# Side-chain recognition between a minibinder and an ArsR family regulator

The target is a DNA-binding transcriptional regulator of the ArsR family, from Xanthomonadales.

Target sequence: MPSSHDMQRMGRHAEDAAGLLKALAHPARLLVMCRIMENEASVSDLQGLTGLSMSALSQHLAVLREAGLVGNRRVAQSILYSPLPGPAFGVMQALYDAYCAPAARSPRARRAR

Starting minibinder, 84 residues: LTLMDFPAYGGSIFDNYRRYKEYAKQGKSEKEIYEILEKENMEILEEEVKEKGASEEEAEKLAEEMKENFKKQMKFIIAQHKMQ

Folding the sequences together gives this model.
Amino acid sequence: MPSSHDMQRMGRHAEDAAGLLKALAHPARLLVMCRIMENEASVSDLQGLTGLSMSALSQHLAVLREAGLVGNRRVAQSILYSPLPGPAFGVMQALYDAYCAPAARSPRARRAR
Amino acid sequence: LTLMDFPAYGGSIFDNYRRYKEYAKQGKSEKEIYEILEKENMEILEEEVKEKGASEEEAEKLAEEMKENFKKQMKFIIAQHKMQ
């Protein structure tokens, strides 16, 4: 039977996992994550992608930043967002595989069929 | 939600990471995997360039951009793989 210490560790992991899922649980934040995981993107690019006001987009980006899912850097007059390595990539991978990826997207996979 | 939009590059990072893990399980080195995936992504770009009727000059610029972006993707993929 698991010890009380084991149950406390499981509780902390569940809280961290739930926090991650809460940070991703919005269509705009999912779109942002998908977009920046392919290539870094400016705030202007993300506004065009999401169709949001700047204030609404800024709030979503803050949620992602505070959850540790994204970083940013200034380049000239732009701020570029990029993903940070971590468990969110695996979650986005699973969503991509379930909703977006026909088996034939890579040339290798297409040739194997 | 569509992740298939490839405005200037070959395959999706998610396809590349899945392939990376497969090759790593086969015992291939990071350098070997980099070369294999770069070739696969270039093949995808070449098909897209042909479909869109890009000029030779446009195709060369896109190939250079693909290689730069692929380098960034592979740095992320390698870091991501080491965490897991």
């Amino acid at each position: 039977m698991p010890s009380s210490h084991d149950m406390q560790r499981m509780g902390r992991h569940a809280e961290d996992a739930a926090g991650l899922l809460k940070a991703l649980a919005h269509p705009a934040r999912l779109l942002v994550m998908c977009r920046i995981m392919e290539n870094e993107a400016s705030v202007s690019d993300l506004q065009g992608l999401t169709g949001l006001s700047m204030s609404a987009l800024s709030q979503h980006l803050a949620v992602l930043r505070e959850a540790g899912l994204v970083g940013n850097r200034r380049v000239a007059q732009s701020i570029l967002y990029s993903p940070l390595p971590g468990p969110a990539f695996g979650v986005m991978q699973a969503l991509y595989d379930a909703y977006c990826a026909p088996a034939a997207r890579s040339p290798r996979a297409r040739r194997a069929r | 939600l569509t992740l298939m939009d490839f405005p200037a590059y070959g395959g999706s990072i998610f396809d590349n990471y899945r392939r990376y893990k497969e090759y790593a399980k086969q015992g291939k080195s990071e350098k070997e995997i980099y070369e294999i995936l770069e070739k696969e992504n270039m093949e995808i770009l070449e098909e897209e360039v042909k479909e869109k009727g890009a000029s030779e000059e446009e195709a060369e610029k896109l190939a250079e951009e693909m290689k730069e972006n692929f380098k960034k993707q592979m740095k992320f993929i390698i870091a991501q793989h080491k965490m897991q």

The site spans two helical stretches of the target, one carrying C34, M37 and E38, the other F89, M92, Q93, Y96 and D97. It mixes aromatic and sulfur-containing side chains with polar and acidic ones. All structures and binding effects here are computed, not measured, and may be mistaken.

Each step mutates the binder and is compared with the reference, the best design up to that point.

## 1. P7A + I77L

Neither P7 in binder helix 1 nor I77 in helix 4 has a steady target contact. Mutating them together is predicted to be helpful, and the variant becomes the reference.

In a shifted pose, L77 lies against target F89 and A7 grazes target E38 and Y96. Binder M4 and N69 gain contacts with target E38, while helix 3 loses those with target P107 and R108. Removing proline may regularize helix 1, and leucine may reach the ring more easily, but the two contributions cannot be separated.

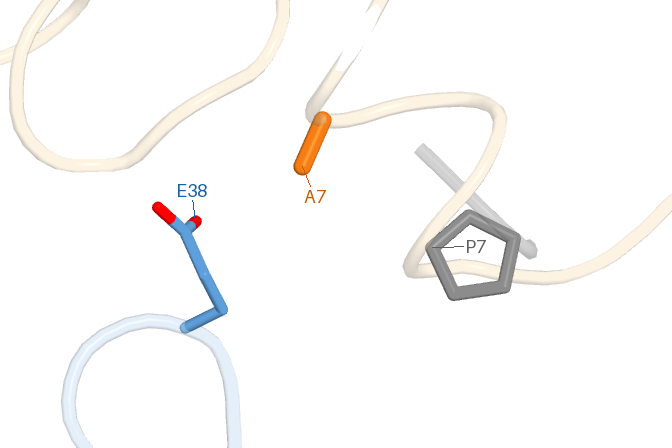
P7A near target E38, with the old binder laid onto the new pose; the old side chain is gray, the new one orange and the target blue. These views use one predicted model apiece and draw its polar contacts as dashes; the text goes by what most predictions agree on, which may be fewer bonds.

## 2. Q80Y

Binder Q80, in helix 4, rests on target F89 and hydrogen-bonds to the backbone of target G86. Tyrosine outperforms it in silico and is carried forward.

Y80 keeps the F89 contact and bonds to the backbone of target G90 instead. Its ring probably offers a broader packing surface while still presenting a polar tip.

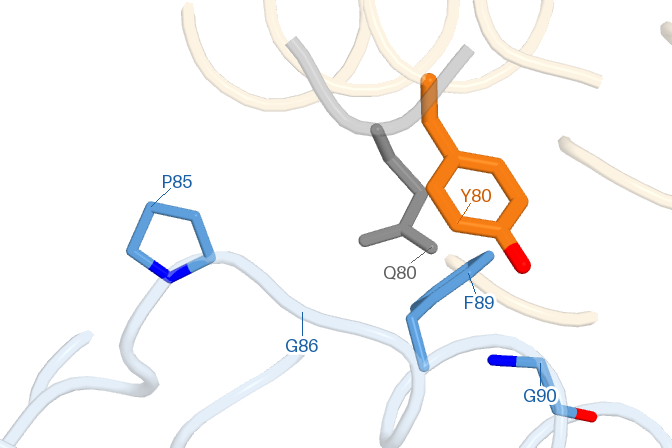
Q80Y with target P85, G86, F89 and G90.

## 3. F14I

F14, in binder helix 2, sits among target M37, F89, M92, Q93 and Y96, and its backbone hydrogen-bonds to Q93. With isoleucine, the design is far less likely to bind, by the model, so F14 stays.

No reliable pose emerges. A shorter, β-branched side chain probably cannot fill the space occupied by the flat ring.

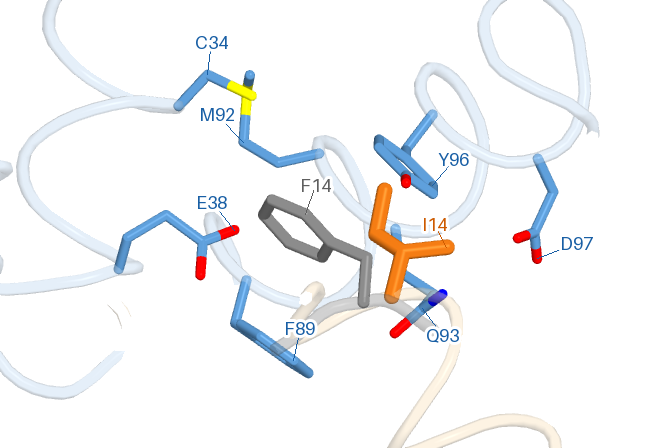
F14I laid onto the reference pose, with target C34, E38, F89, M92, Q93, Y96 and D97.

## 4. S12R

Binder S12, in the loop before helix 2, hydrogen-bonds to target E38 and touches target Y96. Arginine underperforms in silico and is not kept.

R12 forms a salt bridge with target E38, but the pose moves, and binder I13 and D15 lose their packing against target E38 and Y96, respectively. The charge pair apparently does not repay the cost of accommodating a long side chain.

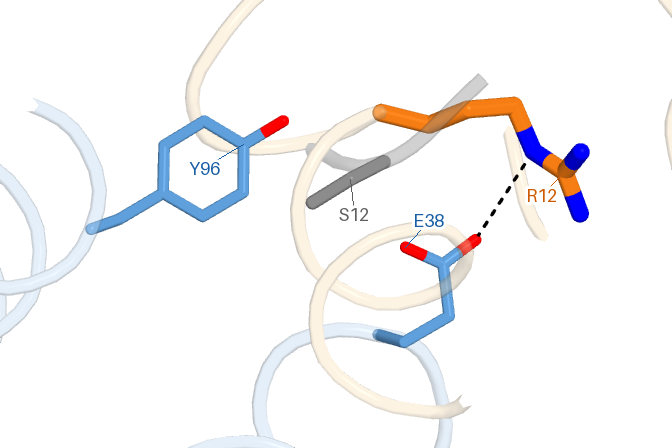
S12R with target E38 and Y96.

## 5. S12N

The same serine, in contact with target E38 and Y96, now becomes asparagine. This is predicted to be very harmful, and the reference stands.

N12 retains both contacts, yet the binder shifts. Its N69 and Q73 lose hydrogen bonds to the backbone of target E38, and N69 also leaves target N39. Both substitutions suggest that serine's small size lets the surrounding interface seat closely.

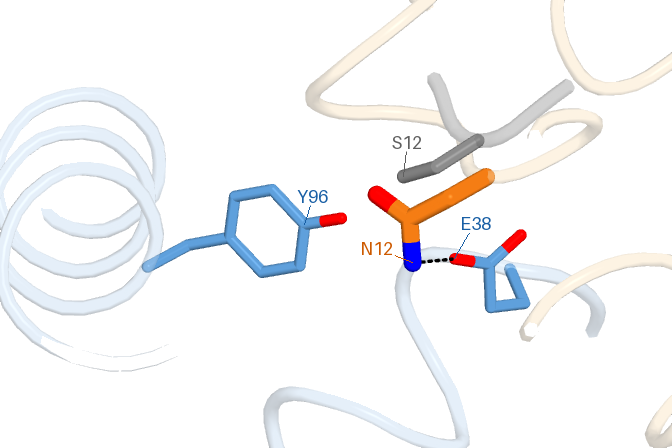
S12N beside target E38 and Y96.

## 6. F14Y

This mutation adds a hydroxyl to the binder ring lodged among target M37, F89, M92, Q93 and Y96. The variant underperforms severely in silico and is set aside.

The model cannot place it with confidence. Aromatic character alone seems insufficient: the hydroxyl may crowd the site or be buried without a partner.

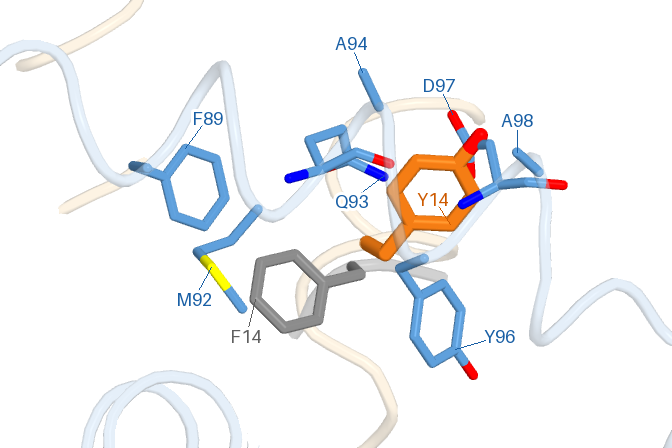
F14Y superposed on the reference pose, with target F89, M92, Q93, A94, Y96, D97 and A98.

## 7. I13A + F14N

Binder I13 contacts target M37, E38 and F89, beside the cluster of target residues around binder F14. Replacing both makes the design much less likely to bind, by the model, and neither mutation is retained.

The bound arrangement is uncertain. Loss of nonpolar surface from helix 2 is a plausible cause, although this step does not isolate the role of I13.

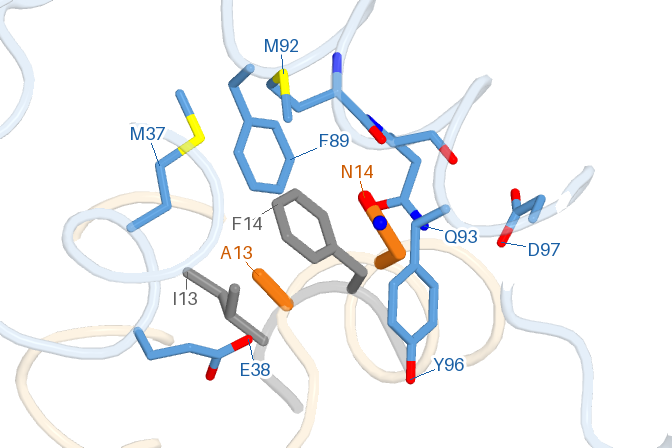
I13A + F14N laid onto the reference pose, with target M37, E38, F89, M92, Q93, Y96 and D97.

## 8. M42E

M42, in binder helix 3, makes no lasting contact with the target. Glutamate here is predicted to be helpful and joins the reference.

The pose shifts, but E42 has no steady target partner either. The contacts do not explain the gain.

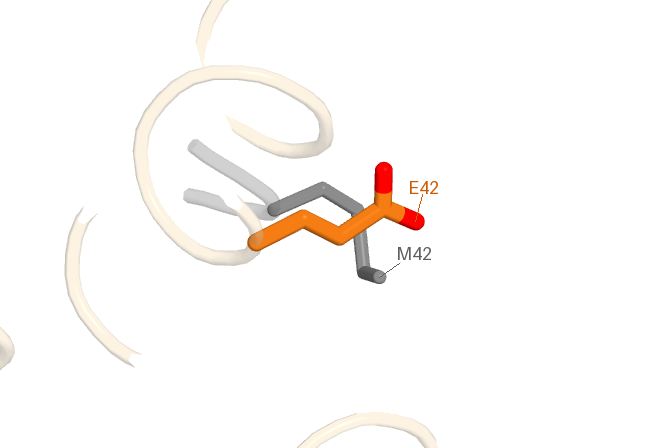
M42E, with no target residue near enough to draw.

## 9. F14N

In the new reference, binder F14 touches target C34 as well as M37, F89, M92, Q93 and Y96. Asparagine, now introduced alone, is predicted to be very harmful and is dropped.

Again there is no dependable pose, even with binder I13 intact. A small polar amide is probably a poor match for these largely nonpolar surroundings.

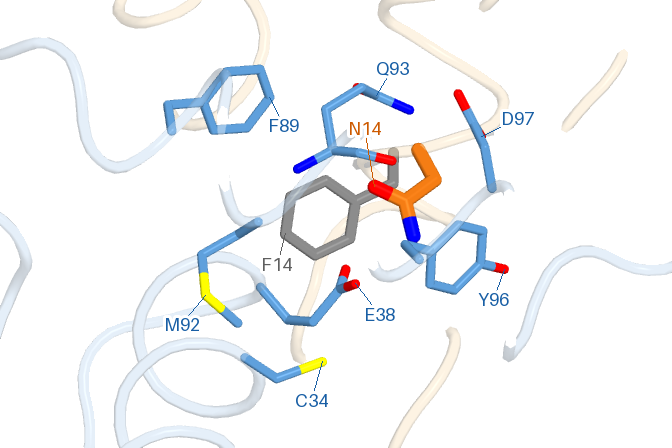
F14N placed on the reference pose, with target C34, E38, F89, M92, Q93, Y96 and D97.

## 10. Y80A

Binder Y80 leans on target F89 and bonds to the backbone of target G90. By the model, the alanine variant is far less likely to bind, so tyrosine remains.

A80 has no steady contact, the pose shifts, and binder F14 parts from target C34. A methyl group seems too short to anchor this end of helix 4.

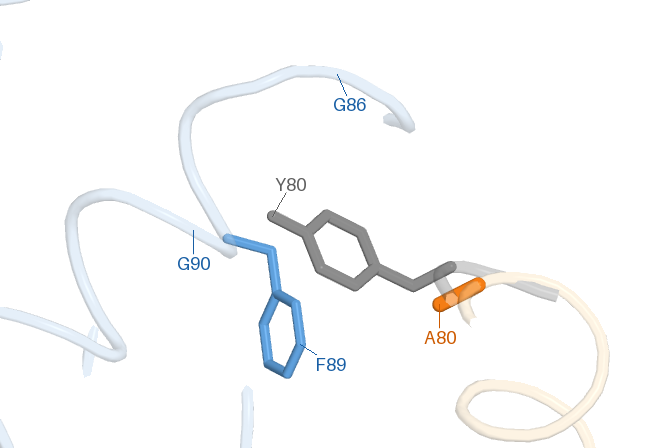
Y80A with target G86, F89 and G90.

## 11. G10N

G10, in the binder loop, only brushes target R105. Asparagine underperforms in silico, leaving the reference unchanged.

N10 makes glancing contact with target A104 and R105, while binder F14 loses target C34. The loop may favor a backbone conformation that glycine adopts more easily.

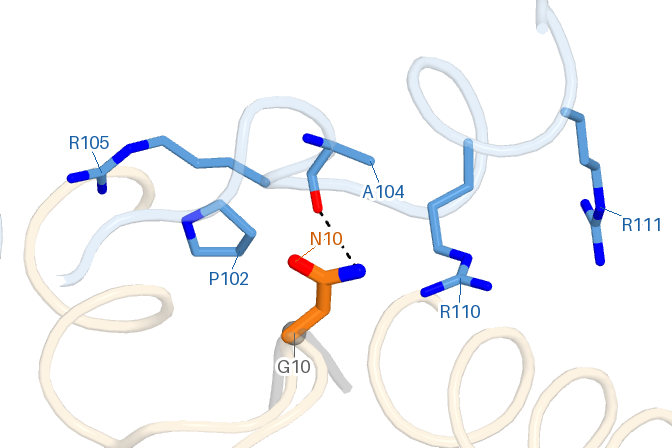
G10N with target P102, A104, R105, R110 and R111.

## 12. Y17Q + Y80S

Both binder tyrosines touch target F89; Y17, in helix 2, also meets target Q93, and Y80 bonds to target G90. The double mutation is predicted to be strongly harmful and is not adopted.

In the altered pose, Q17 keeps both partners, whereas S80 holds none. Given step 10, losing Y80 could account for much of the effect, but a cost from Y17Q cannot be excluded.

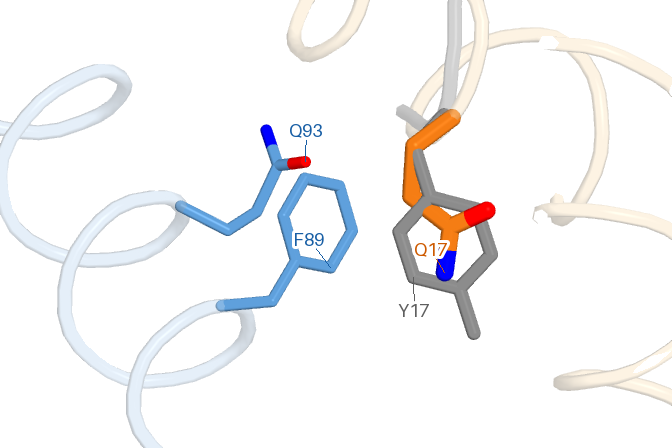
Y17Q with target F89 and Q93.

## 13. F14M

Methionine replaces the binder ring that contacts target C34, M37, F89, M92, Q93 and Y96. In silico it underperforms by a wide margin, and F14 is retained.

No trustworthy pose results. Hydrophobicity alone appears inadequate; taken together, the substitutions here point to a need for phenylalanine's rigid, flat, wholly nonpolar shape.

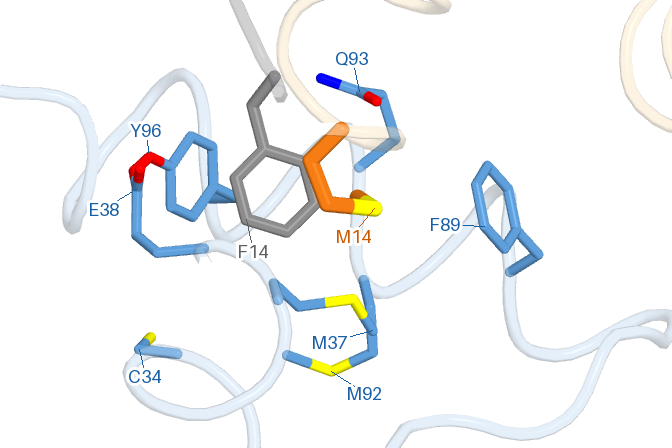
F14M with target C34, M37, E38, F89, M92, Q93 and Y96.

## 14. D15Y

D15, in binder helix 2, lies against target Y96 and hydrogen-bonds to it. Tyrosine leaves the design much less likely to bind, by the model, and is discarded.

Y15 still touches target Y96 but lacks the hydrogen bond. As the pose moves, binder M4, S12 and I13 lose packing with target E38, Y96 and M37, respectively. Both the missing bond and the added bulk may contribute.

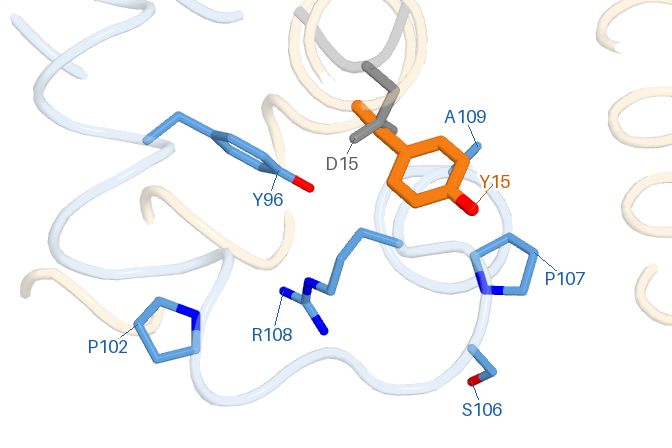
D15Y with target Y96, P102, S106, P107, R108 and A109.

## 15. I44K + Y80Q

Binder I44, in helix 3, skims target R110, while Y80 engages target F89 and G90. This pair of mutations greatly underperforms in silico, and the reference holds.

K44 has no steady contact, and Q80 returns to the backbone of target G86 while touching F89. Binder F76 gains target P83, L84 and P85, but binder F14 and Y17 lose target C34 and Q93, respectively. Step 2 suggests that Y80Q is partly responsible; the share of I44K is unknown.

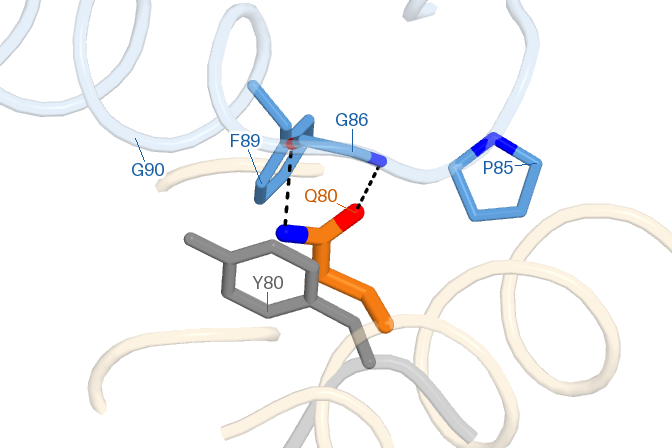
Y80Q with target P85, G86, F89 and G90.

## 16. D15L

Binder D15, the hydrogen-bond partner of target Y96, becomes leucine, similarly branched but nonpolar. The change is predicted to be highly harmful, so aspartate stays.

The model finds no convincing pose. Since leucine is smaller than tyrosine and also fares poorly, the carboxylate itself probably matters.

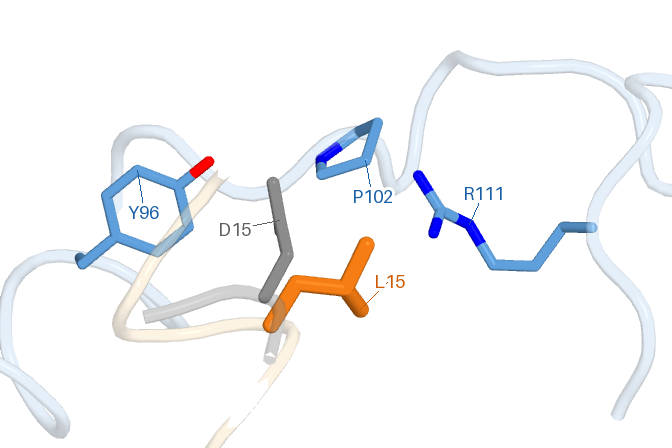
D15L laid onto the reference pose, with target Y96, P102 and R111.

## What the target wants from a binder

The best design is the reference from step 8, carrying P7A + M42E + I77L + Q80Y. It far outperforms the start in silico, and its interface is predicted with confidence.

Final sequence: LTLMDFAAYGGSIFDNYRRYKEYAKQGKSEKEIYEILEKENEEILEEEVKEKGASEEEAEKLAEEMKENFKKQMKFLIAYHKMQ

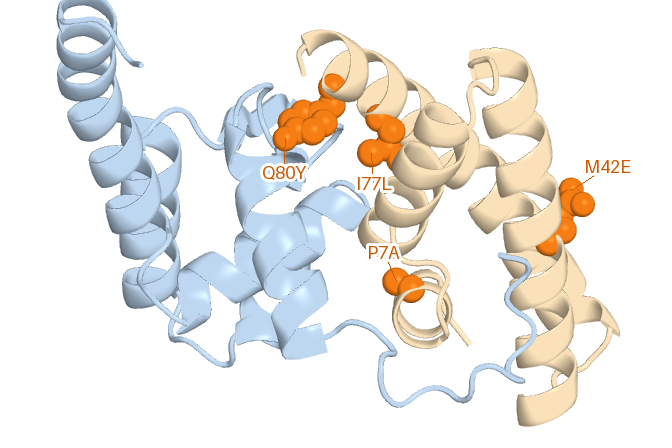
The final complex, with the target pale blue, the binder pale orange and side chains that differ from the start as orange spheres.

The predictions favor phenylalanine at binder position 14, set between the target's two helical stretches. Flanking it, they favor a small serine at 12 to hydrogen-bond to target E38, and aspartate at 15 to bond to target Y96. Binder R18 adds a salt bridge to target D97, though its contribution is untested.

Target F89 is a second focus, surrounded by binder I13, F14, Y17, F76, L77 and Y80. At position 80 the model prefers tyrosine, which both packs against that ring and reaches the target backbone. Alanine at 7 and leucine at 77 are supported only as a pair, and glutamate at 42 is favored without an evident interface role.

The predictions argue against reshaping binder F14, even conservatively, enlarging G10 or S12, removing the carboxylate of D15, or shortening Y80. A new salt bridge or a preserved local contact offers little assurance when the rest of the modelled interface is displaced.